# Side-chain changes in a minibinder against the glycosyltransferase TuaH

The target is the putative teichuronic acid biosynthesis glycosyltransferase TuaH from Eubacteriales, or possibly one domain of it: MKKIIMCEHLGFDSEFKLGGHHYAESFSKEHYDVLWLCPVYNELIYLKDKDLYKKRKGINKKPFKKIDSISTYAPYSLILYGNYKFLNTKLINKLSIDLTLPNLYKTLSENKFQEVDILWITNIKYYPLIQNVKYKKLIYRCSDNQEEFNTTCKSMVEIENEIIKKSDIVFVTSRNLIEKKRKVREDLVYLPNGVELNNFIRDKYVMPKEFKNNPRKKCIYIGAIDYWFDLKLVKKCADNLKNIDFYLIGPWKIDLSSLKKYDNIHLLGKKDYKEIPNYLYYSDVSIIPFEVSALTDSITPIKLYEYMSVGLNVVSTNFKEMEHINSPAYIGKNYNEFCDYILLAIQNKEKNKEKNIEFAKSNTWEKRFEKIKKYIEKD

The starting design is a minibinder of 67 residues: SRYLRYKDFDIYIEERDGYDYYYIYRGGELKAIMVVKDGEIRDAKLYDNSDSVKYAFAFVFYYVFFN

Computed backbone of the complex, before any changes:
């Protein structure tokens, strides 16, 4: 049985599932013996988050216990590495692993993980394992620009660059991030986040009560509404397309009072995740009305795949990451074109349905893992 | 020269050129060294990986930064 150690930012039992969770499950289905290393912890975590500390301690006390066929472990260390005064050097990074109790390398050896087929690093704080664990392949998954976060220190940038240089394969989740990391290494592999479509693909859909007895065409946005949302564009669309109802579903952190004067804009707030596919299915077009700016350069448009999974046409602005995706979406370069594409997308609703579904299905986490397997199987 | 005691460990502190060298002994044997300047660890070596040596090292680490 092949073995993999996955060094991750979260516990495997985290409330939020990220790429690492999906790939751990995929490796397990491919008959890998998977060890998920949670972040190193100690009593300092208790001061910030009592529940997190208790979860890590529970995992530590039951080393290598399986959750959904994945072995889990949270190393306890006397000293933590992080962007805090006195804790932010490469020496402290090394000590954070050396001072694990029990010693992490001994624990790995006792559980037959001293030698593995893959050492998979997402959490760069596990850098010391590169020198102290035996592996056939070293893989780094780069999902964030460490240099742009205020929780990042100089030694973390140095460590990440060394991991990038030493890895056999470097996966990078966005084109923008590839451009920034190319100065360190040329052969970076684009591996964007996938979509989970299980909630969206159904045998039956139920008409939402808000759509009942309303024959008007329906334009939908689903998601949080924050600084990336172009309010001026949505208002322009509502003004130009008075016979189309615009439904905005999700929580918001910006002032939406200016939208309330539009008879054809409907703010529905948060909806249960299980209800979302019903709203999509009974809509006529979907939108991604994001600001085109430096602030939106790295936004990954998961909504694109979710909308298309039920066959909806998508009208989007041309923000940087959307520009890099070769999708069947209608891309508006300006406000007038965006509005015109809403009408065109409604007219072509049935024409494009299957193409949109095929595009969504080609961007699942399973499809991302097929690419990972191809790179692992290369010499 | 300065001195600390932690359980059965003797810790001797020597200053050289603005660096403080913490020598951590047990039973006359050197178990670890910590080198400190301006409240920051500049070098460290553990010659013994036992849990008790790790606790002694951590005691010195936190002594440096919180006292």
């Amino acid at each position: 049985m092949k073995k993999i150690i996955m060094c991750e930012h979260l516990g495997f039992d985290s409330e939020f599932k990220l790429g690492g969770h999906h790939y751990a499950e995929s490796f397990s289905k491919e008959h890998y013996d998977v060890l998920w290393l949670c972040p190193v912890y100690n009593e300092l975590i208790y001061l910030k988050d009592k529940d997190l500390y208790k979860k890590r301690k529970g995992i530590n006390k039951k080393p290598f216990k399986k959750i959904d066929s994945i072995s889990t472990y949270a190393p306890y260390s006397l000293i933590l590495y992080g962007n805090y005064k006195f804790l932010n050097t490469k020496l402290i990074n090394k000590l954070s692993i050396d001072l694990t109790l029990p010693n992490l390398y001994k624990t790995l050896s006792e559980n037959k993980f001293q030698e593995v087929d893959i050492l998979w690093i997402t959490n760069i704080k596990y850098y010391p394992l590169i020198q102290n664990v035996k592996y056939k392949k070293l893989i780094y998954r780069c999902s964030d620009n460490q240099e742009e976060f205020n929780t990042t220190c100089k030694s973390m940038v140095e460590i990440e660059n060394e991991i990038i240089k030493k890895s056999d394969i470097v996966f990078v989740t966005s084109r923008n991030l590839i451009e920034k990391k190319r100065k360190v290494r040329e052969d970076l592999v684009y591996l964007p986040n996938g979509v989970e479509l299980n909630n969206f693909i159904r045998d039956k859909y139920v008409m939402p009560k808000e759509f009942k007895n309303n024959p008007r065409k329906k334009c939908i946005y689903i998601g949080a509404i924050d600084y990336w949302f172009d309010l001026k564009l949505v208002k322009k669309c509502a003004d130009n397309l008075k016979n189309i109802d615009f439904y905005l579903i999700g929580p918001w952190k910006i002032d939406l009072s200016s939208l309330k004067k539009y008879d054809n804009i409907h703010l529905l707030g948060k909806k249960d995740y299980k209800e979302i596919p019903n709203y999509l299915y009974y809509s006529d077009v979907s939108i991604i009305p994001f600001e085109v700016s430096a602030l939106t350069d790295s936004i990954t448009p998961i909504k694109l795949y979710e909308y298309m999974s039920v066959g909806l046409n998508v009208v989007s602005t041309n923000f940087k990451e959307m520009e890099h995706i070769n999708s069947p979406a209608y891309i508006g370069k300006n406000y007038n074109e965006f509005c015109d594409y809403i009408l065109l997308a409604i007219q072509n609703k049935e024409k494009n349905k299957e193409k949109n579904i095929e595009f969504a299905k080609s961007n699942t986490w399973e499809k991302r893992f097929e690419k990972i397997k191809k790179y692992i199987e290369k010499d | 020269s300065r001195y600390l005691r932690y359980k059965d460990f003797d810790i001797y502190i020597e200053e050289r050129d603005g660096y403080d060298y913490y020598y951590i002994y047990r039973g006359g044997e050197l178990k670890a060294i910590m080198v400190v300047k301006d409240g920051e660890i500049r070098d460290a070596k553990l010659y013994d990986n036992s849990d008790s040596v790790k606790y002694a090292f951590a005691f010195v680490f936190y002594y440096v930064f919180f006292n």

The site on the target is largely hydrophobic. It includes Leu91, Ile92, Leu95 and Leu99 on a helical stretch, and Leu78, Ile79, Phe86, Leu87 and Leu101 in loops. The binder's first helix meets this surface through Asp51, Lys54, Tyr55, Phe57, Ala58, Phe61, Tyr62 and Phe65, while its fifth strand contributes Ile41 and Ala44.

All structures and binding effects described here are computed, and would need experiments to confirm them. Each variant is built on and compared with the template, meaning the best design up to that point. Changes are always to binder residues.

## The strands and the facing helix

Ile33 to Arg is predicted to make little difference to binding. This position lies on the binder's fourth strand, where neither side chain keeps up any contact with the target, which probably explains why a charge is tolerated. Binder Leu46 comes to rest against target Leu99, without evident benefit. The starting design remains the template.

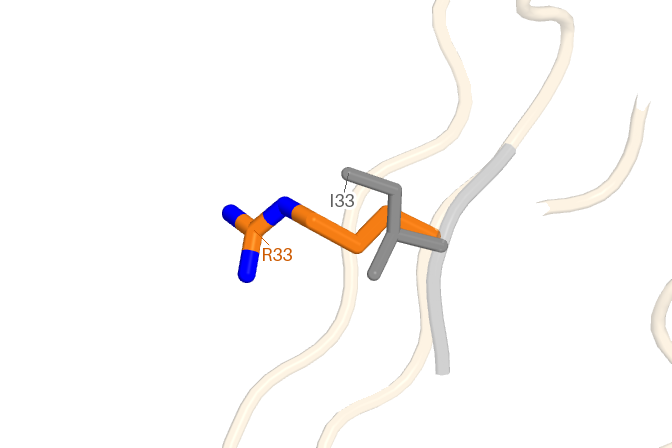
Ile33 to Arg, with the old side chain in gray and the new one in orange; target residues, blue in the close-ups, are here too distant to be drawn. Throughout, dashed lines are the polar contacts of just the one model drawn; only those that persist from model to model count as bonds in the text.

Following Asp43 to His and Phe57 to Met, the target is expected to be bound far more weakly than by the template. In the template, Asp43 on the fifth strand only grazes target Leu91, whereas Phe57 on the helix lies against target Leu95 and Leu99. The variant cannot be placed reliably on the target, so its contacts are unknown. Loss of the ring is the likelier cause, although this pair does not separate the two changes. Neither is kept.

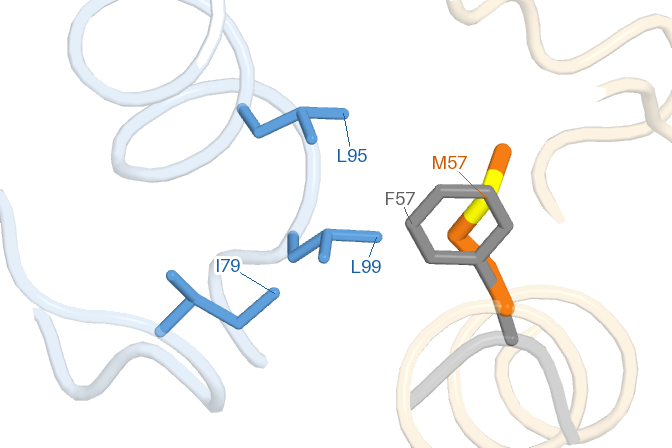
Phe57 to Met, shown with target Ile79, Leu95 and Leu99.

The binder bearing Phe61 to Ile is predicted to engage the target less tightly than the template does. From the helix, Phe61 spans target Ile79, Leu87 and Ile92, but Ile61 reaches only Ile79. Binder Phe65 picks up contacts with target Ile79 and Leu87, apparently without making up for the shorter, branched side chain. Phe61 stays.

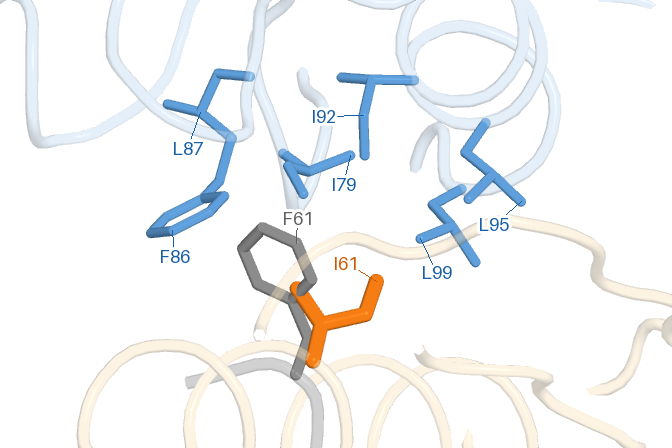
Phe61 to Ile, among target Ile79, Phe86, Leu87, Ile92, Leu95 and Leu99.

The variant combining Gly39 to Met and Tyr62 to Val is classed as lowering predicted affinity. Met39, in a binder loop, leans on target Phe86, which glycine hardly reaches, and binder Glu40 meets target Thr89. On the helix, however, Val62 cannot supply the hydrogen bond that tyrosine makes to the backbone of target Leu78, and binder Phe61 loses touch with target Ile92. These losses plausibly outweigh the gains, but neither change is tested alone. Both are dropped.

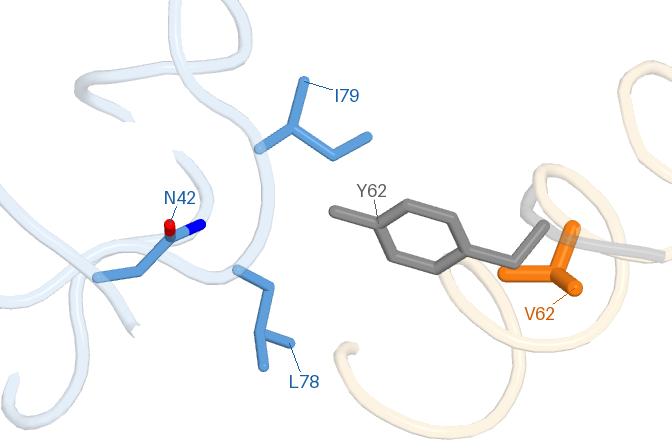
Tyr62 to Val, beside target Asn42, Leu78 and Ile79.

For Phe57 to Ile, the prediction is a large impairment of binding. The ring that covers target Leu95 and Leu99 is gone, and no dependable bound arrangement emerges. This single change suggests that hydrophobicity alone is insufficient at position 57. Isoleucine lacks the reach and flat face of phenylalanine, and its branching near the backbone may also suit the helix less well. The template keeps Phe57.

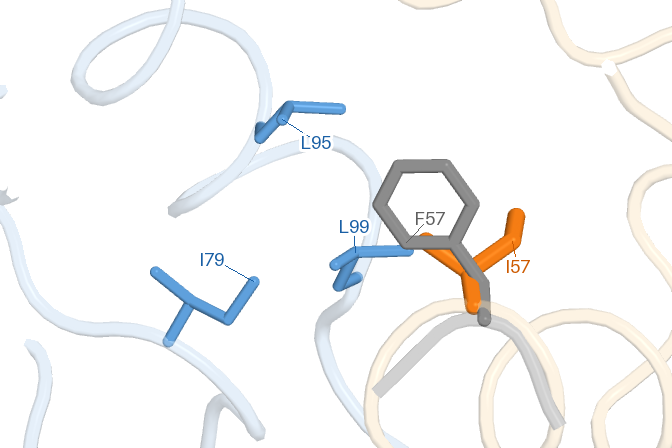
Phe57 to Ile, shown with target Ile79, Leu95 and Leu99.

## The margins at target Leu101 and Leu91

Following Tyr55 to Glu, the target is expected to be bound better than by the template. Tyr55 on the helix rests against target Leu78 and Leu101, while glutamate only brushes them. New contacts form elsewhere: binder Ile41 with target Ile92, binder Tyr62 with target Ile79, and binder Phe66 with target Phe86. One interpretation is that removing a bulky ring lets the rest of the binder settle more closely, and glutamate is also generally favorable in helices. This variant becomes the template.

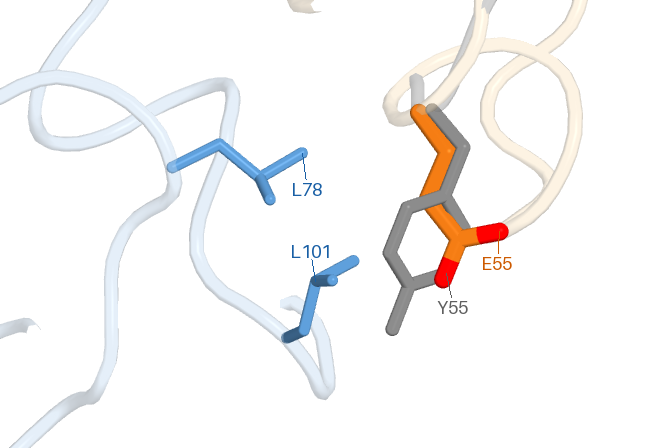
Tyr55 to Glu, next to target Leu78 and Leu101.

The binder bearing Asp43 to Tyr is modelled as engaging the target about as tightly as the new template does. Like aspartate, tyrosine at this strand position merely skims target Leu91, so its ring seems to add little useful surface. Binder Leu46 gains a contact with target Leu99, while binder Ile41 loses its contact with target Ile92. The template is unchanged.

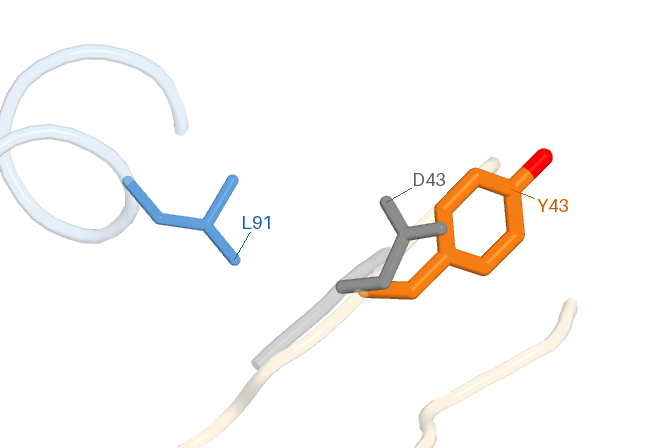
Asp43 to Tyr, near target Leu91.

## The helix face and the target loops

Variant Phe61 to Met is classed as sharply lowering predicted affinity. Methionine retains target Ile79 and reaches Leu99, but gives up Leu87 and Ile92. Binder Phe65 again takes up contacts with target Ile79 and Leu87, yet binder Ile41, Ala44 and Tyr62 part from target Ile92, Leu95 and Ile79, respectively. A flexible chain seems unable to seat the interface as the phenyl ring does, and the change is discarded.

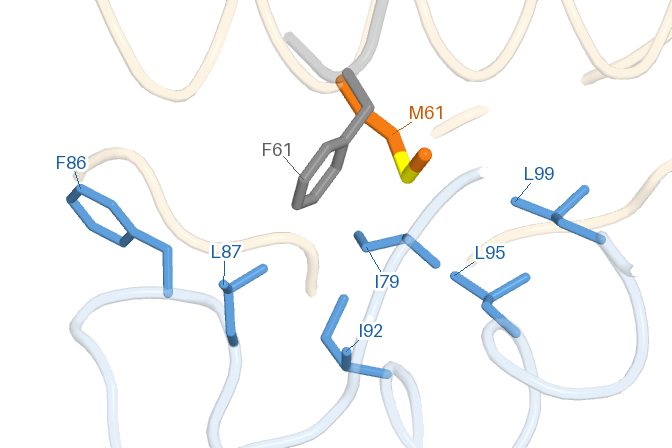
Phe61 to Met, among target Ile79, Phe86, Leu87, Ile92, Leu95 and Leu99.

Asp51 to Phe together with Phe65 to Asn gives a severe computed impairment. In the template these residues lie toward opposite ends of the helix, Asp51 against target Leu101 and Phe65 against target Phe86. No trustworthy model of the complex is available to explain the result. Asparagine would remove an aromatic partner for Phe86, and phenylalanine would replace an aspartate that may stabilize the start of the helix. Either could matter, and neither is carried forward.

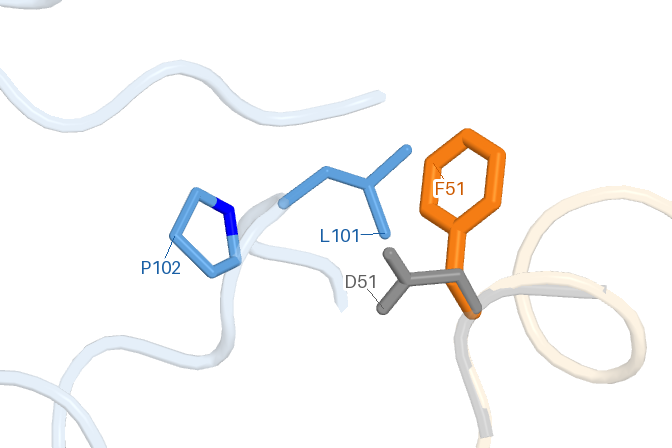
Asp51 to Phe, with the variant overlaid on the template's pose near target Leu101 and Pro102.

Following Tyr62 to Trp, the target is expected to be bound much more weakly than by the template. Tryptophan preserves the hydrogen bond to the backbone of target Leu78, but lies against target Leu44 instead of Ile79. Binder Ile41 loses target Ile92, and target Phe86 is met by binder Glu40 in place of Phe66. The larger ring may shift the binder, which suggests that the hydrogen bond is not enough without a side chain of suitable shape. Tyr62 is retained.

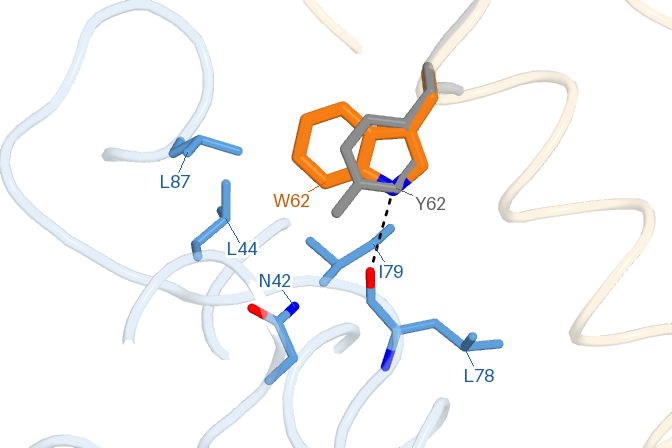
Tyr62 to Trp, with target Asn42, Leu44, Leu78, Ile79 and Leu87.

The binder bearing Asp51 to Met and Phe65 to Asp is predicted to engage the target far less tightly than the template does. Its position on the target is uncertain, so the fate of the original contacts with target Leu101 and Phe86 cannot be traced. A charge beside the ring of Phe86 would probably be costly to bury. However, both variants that make position 65 polar also replace Asp51, so the loss cannot be assigned to either position. The template stands.

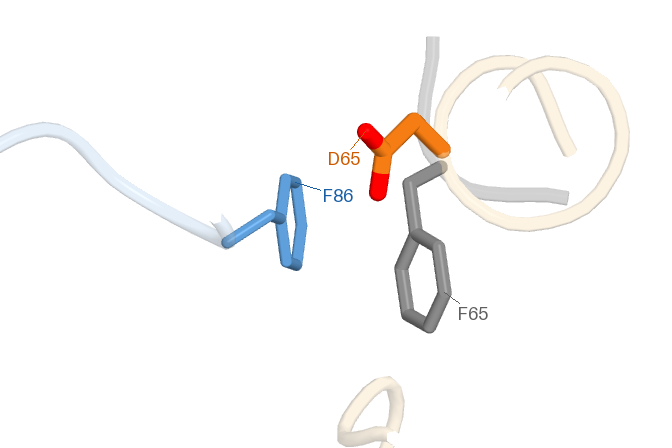
Phe65 to Asp, with the variant overlaid on the template's pose beside target Phe86.

## Around target Leu91 and Ile92

The variant with Arg42 to Met and Phe61 to Tyr is classed as strongly lowering predicted affinity. Strand position 42 has only a glancing contact with target Leu91 before and after. Tyr61 keeps the contacts with target Ile79, Leu87 and Ile92 and adds a hydrogen bond to the backbone of target Phe86. Meanwhile, binder Ile41, Tyr62 and Phe66 separate from target Ile92, Ile79 and Phe86, respectively. Accommodating a hydroxyl in these nonpolar surroundings may cost more than the bond returns, although an effect of losing Arg42 cannot be excluded. Neither change is adopted.

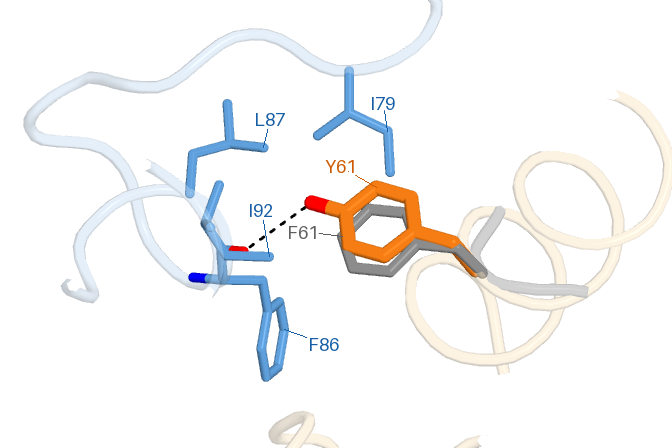
Phe61 to Tyr, with target Ile79, Phe86, Leu87 and Ile92.

Ile41 to Leu combined with Asp43 to Tyr is a predicted improvement in binding. On the fifth strand, Ile41 touches target Leu91 and Ile92, whereas Leu41 touches only Leu91. Position 43 still just skims target Leu91, and binder Leu46 gains target Leu99. Asp43 to Tyr alone produces the same exchange of contacts with no clear benefit, so the contacts do not explain the gain. The comparison points to Leu41, acting either alone or with Tyr43. Both changes are kept.

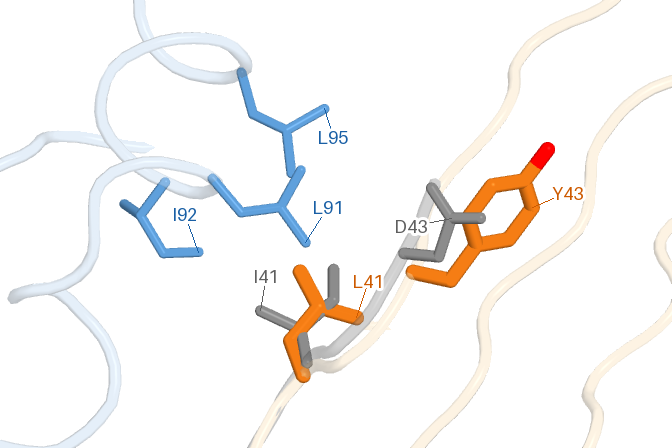
Ile41 to Leu and Asp43 to Tyr, facing target Leu91, Ile92 and Leu95.

## The whole interface

The best design overall carries Ile41 to Leu, Asp43 to Tyr and Tyr55 to Glu. It is predicted to bind better than the starting design, and its interface is modelled with confidence.

Its sequence is: SRYLRYKDFDIYIEERDGYDYYYIYRGGELKAIMVVKDGELRYAKLYDNSDSVKEAFAFVFYYVFFN

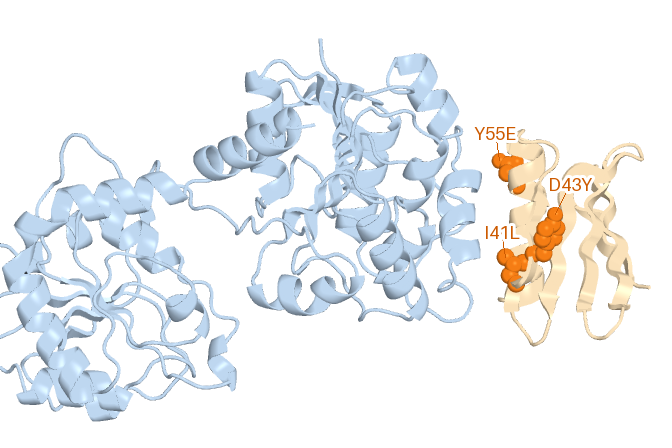
The final complex, with the target in pale blue, the binder in pale orange and the side chains that differ from the start as orange spheres.

The predictions favor a binder helix that presents closely fitting aromatic rings to this hydrophobic site. Phe57 covers target Leu95 and Leu99, Phe61 spans target Ile79, Leu87 and Ile92, and Tyr62 both rests on target Ile79 and hydrogen-bonds to the backbone of Leu78. Binder Phe65 and Phe66 extend the aromatic surface to target Phe86. Binder Lys54, which bonds to the backbone of target Asp98 and Thr100, and the small Ala44 and Ala58 also take part, though their requirements are untested.

Around this core, the predictions favor glutamate over tyrosine at binder position 55, and leucine at 41 in the company of Tyr43, while Arg33 is tolerated. They disfavor isoleucine at 57, isoleucine or methionine at 61, and tryptophan at 62. On the less direct evidence of paired changes, they also argue against Met57, Tyr61, Val62, and a polar residue at 65 combined with a hydrophobic one at 51. Preserving the fit of the core rings appears to matter more for predicted binding than adding an individual contact or hydrogen bond.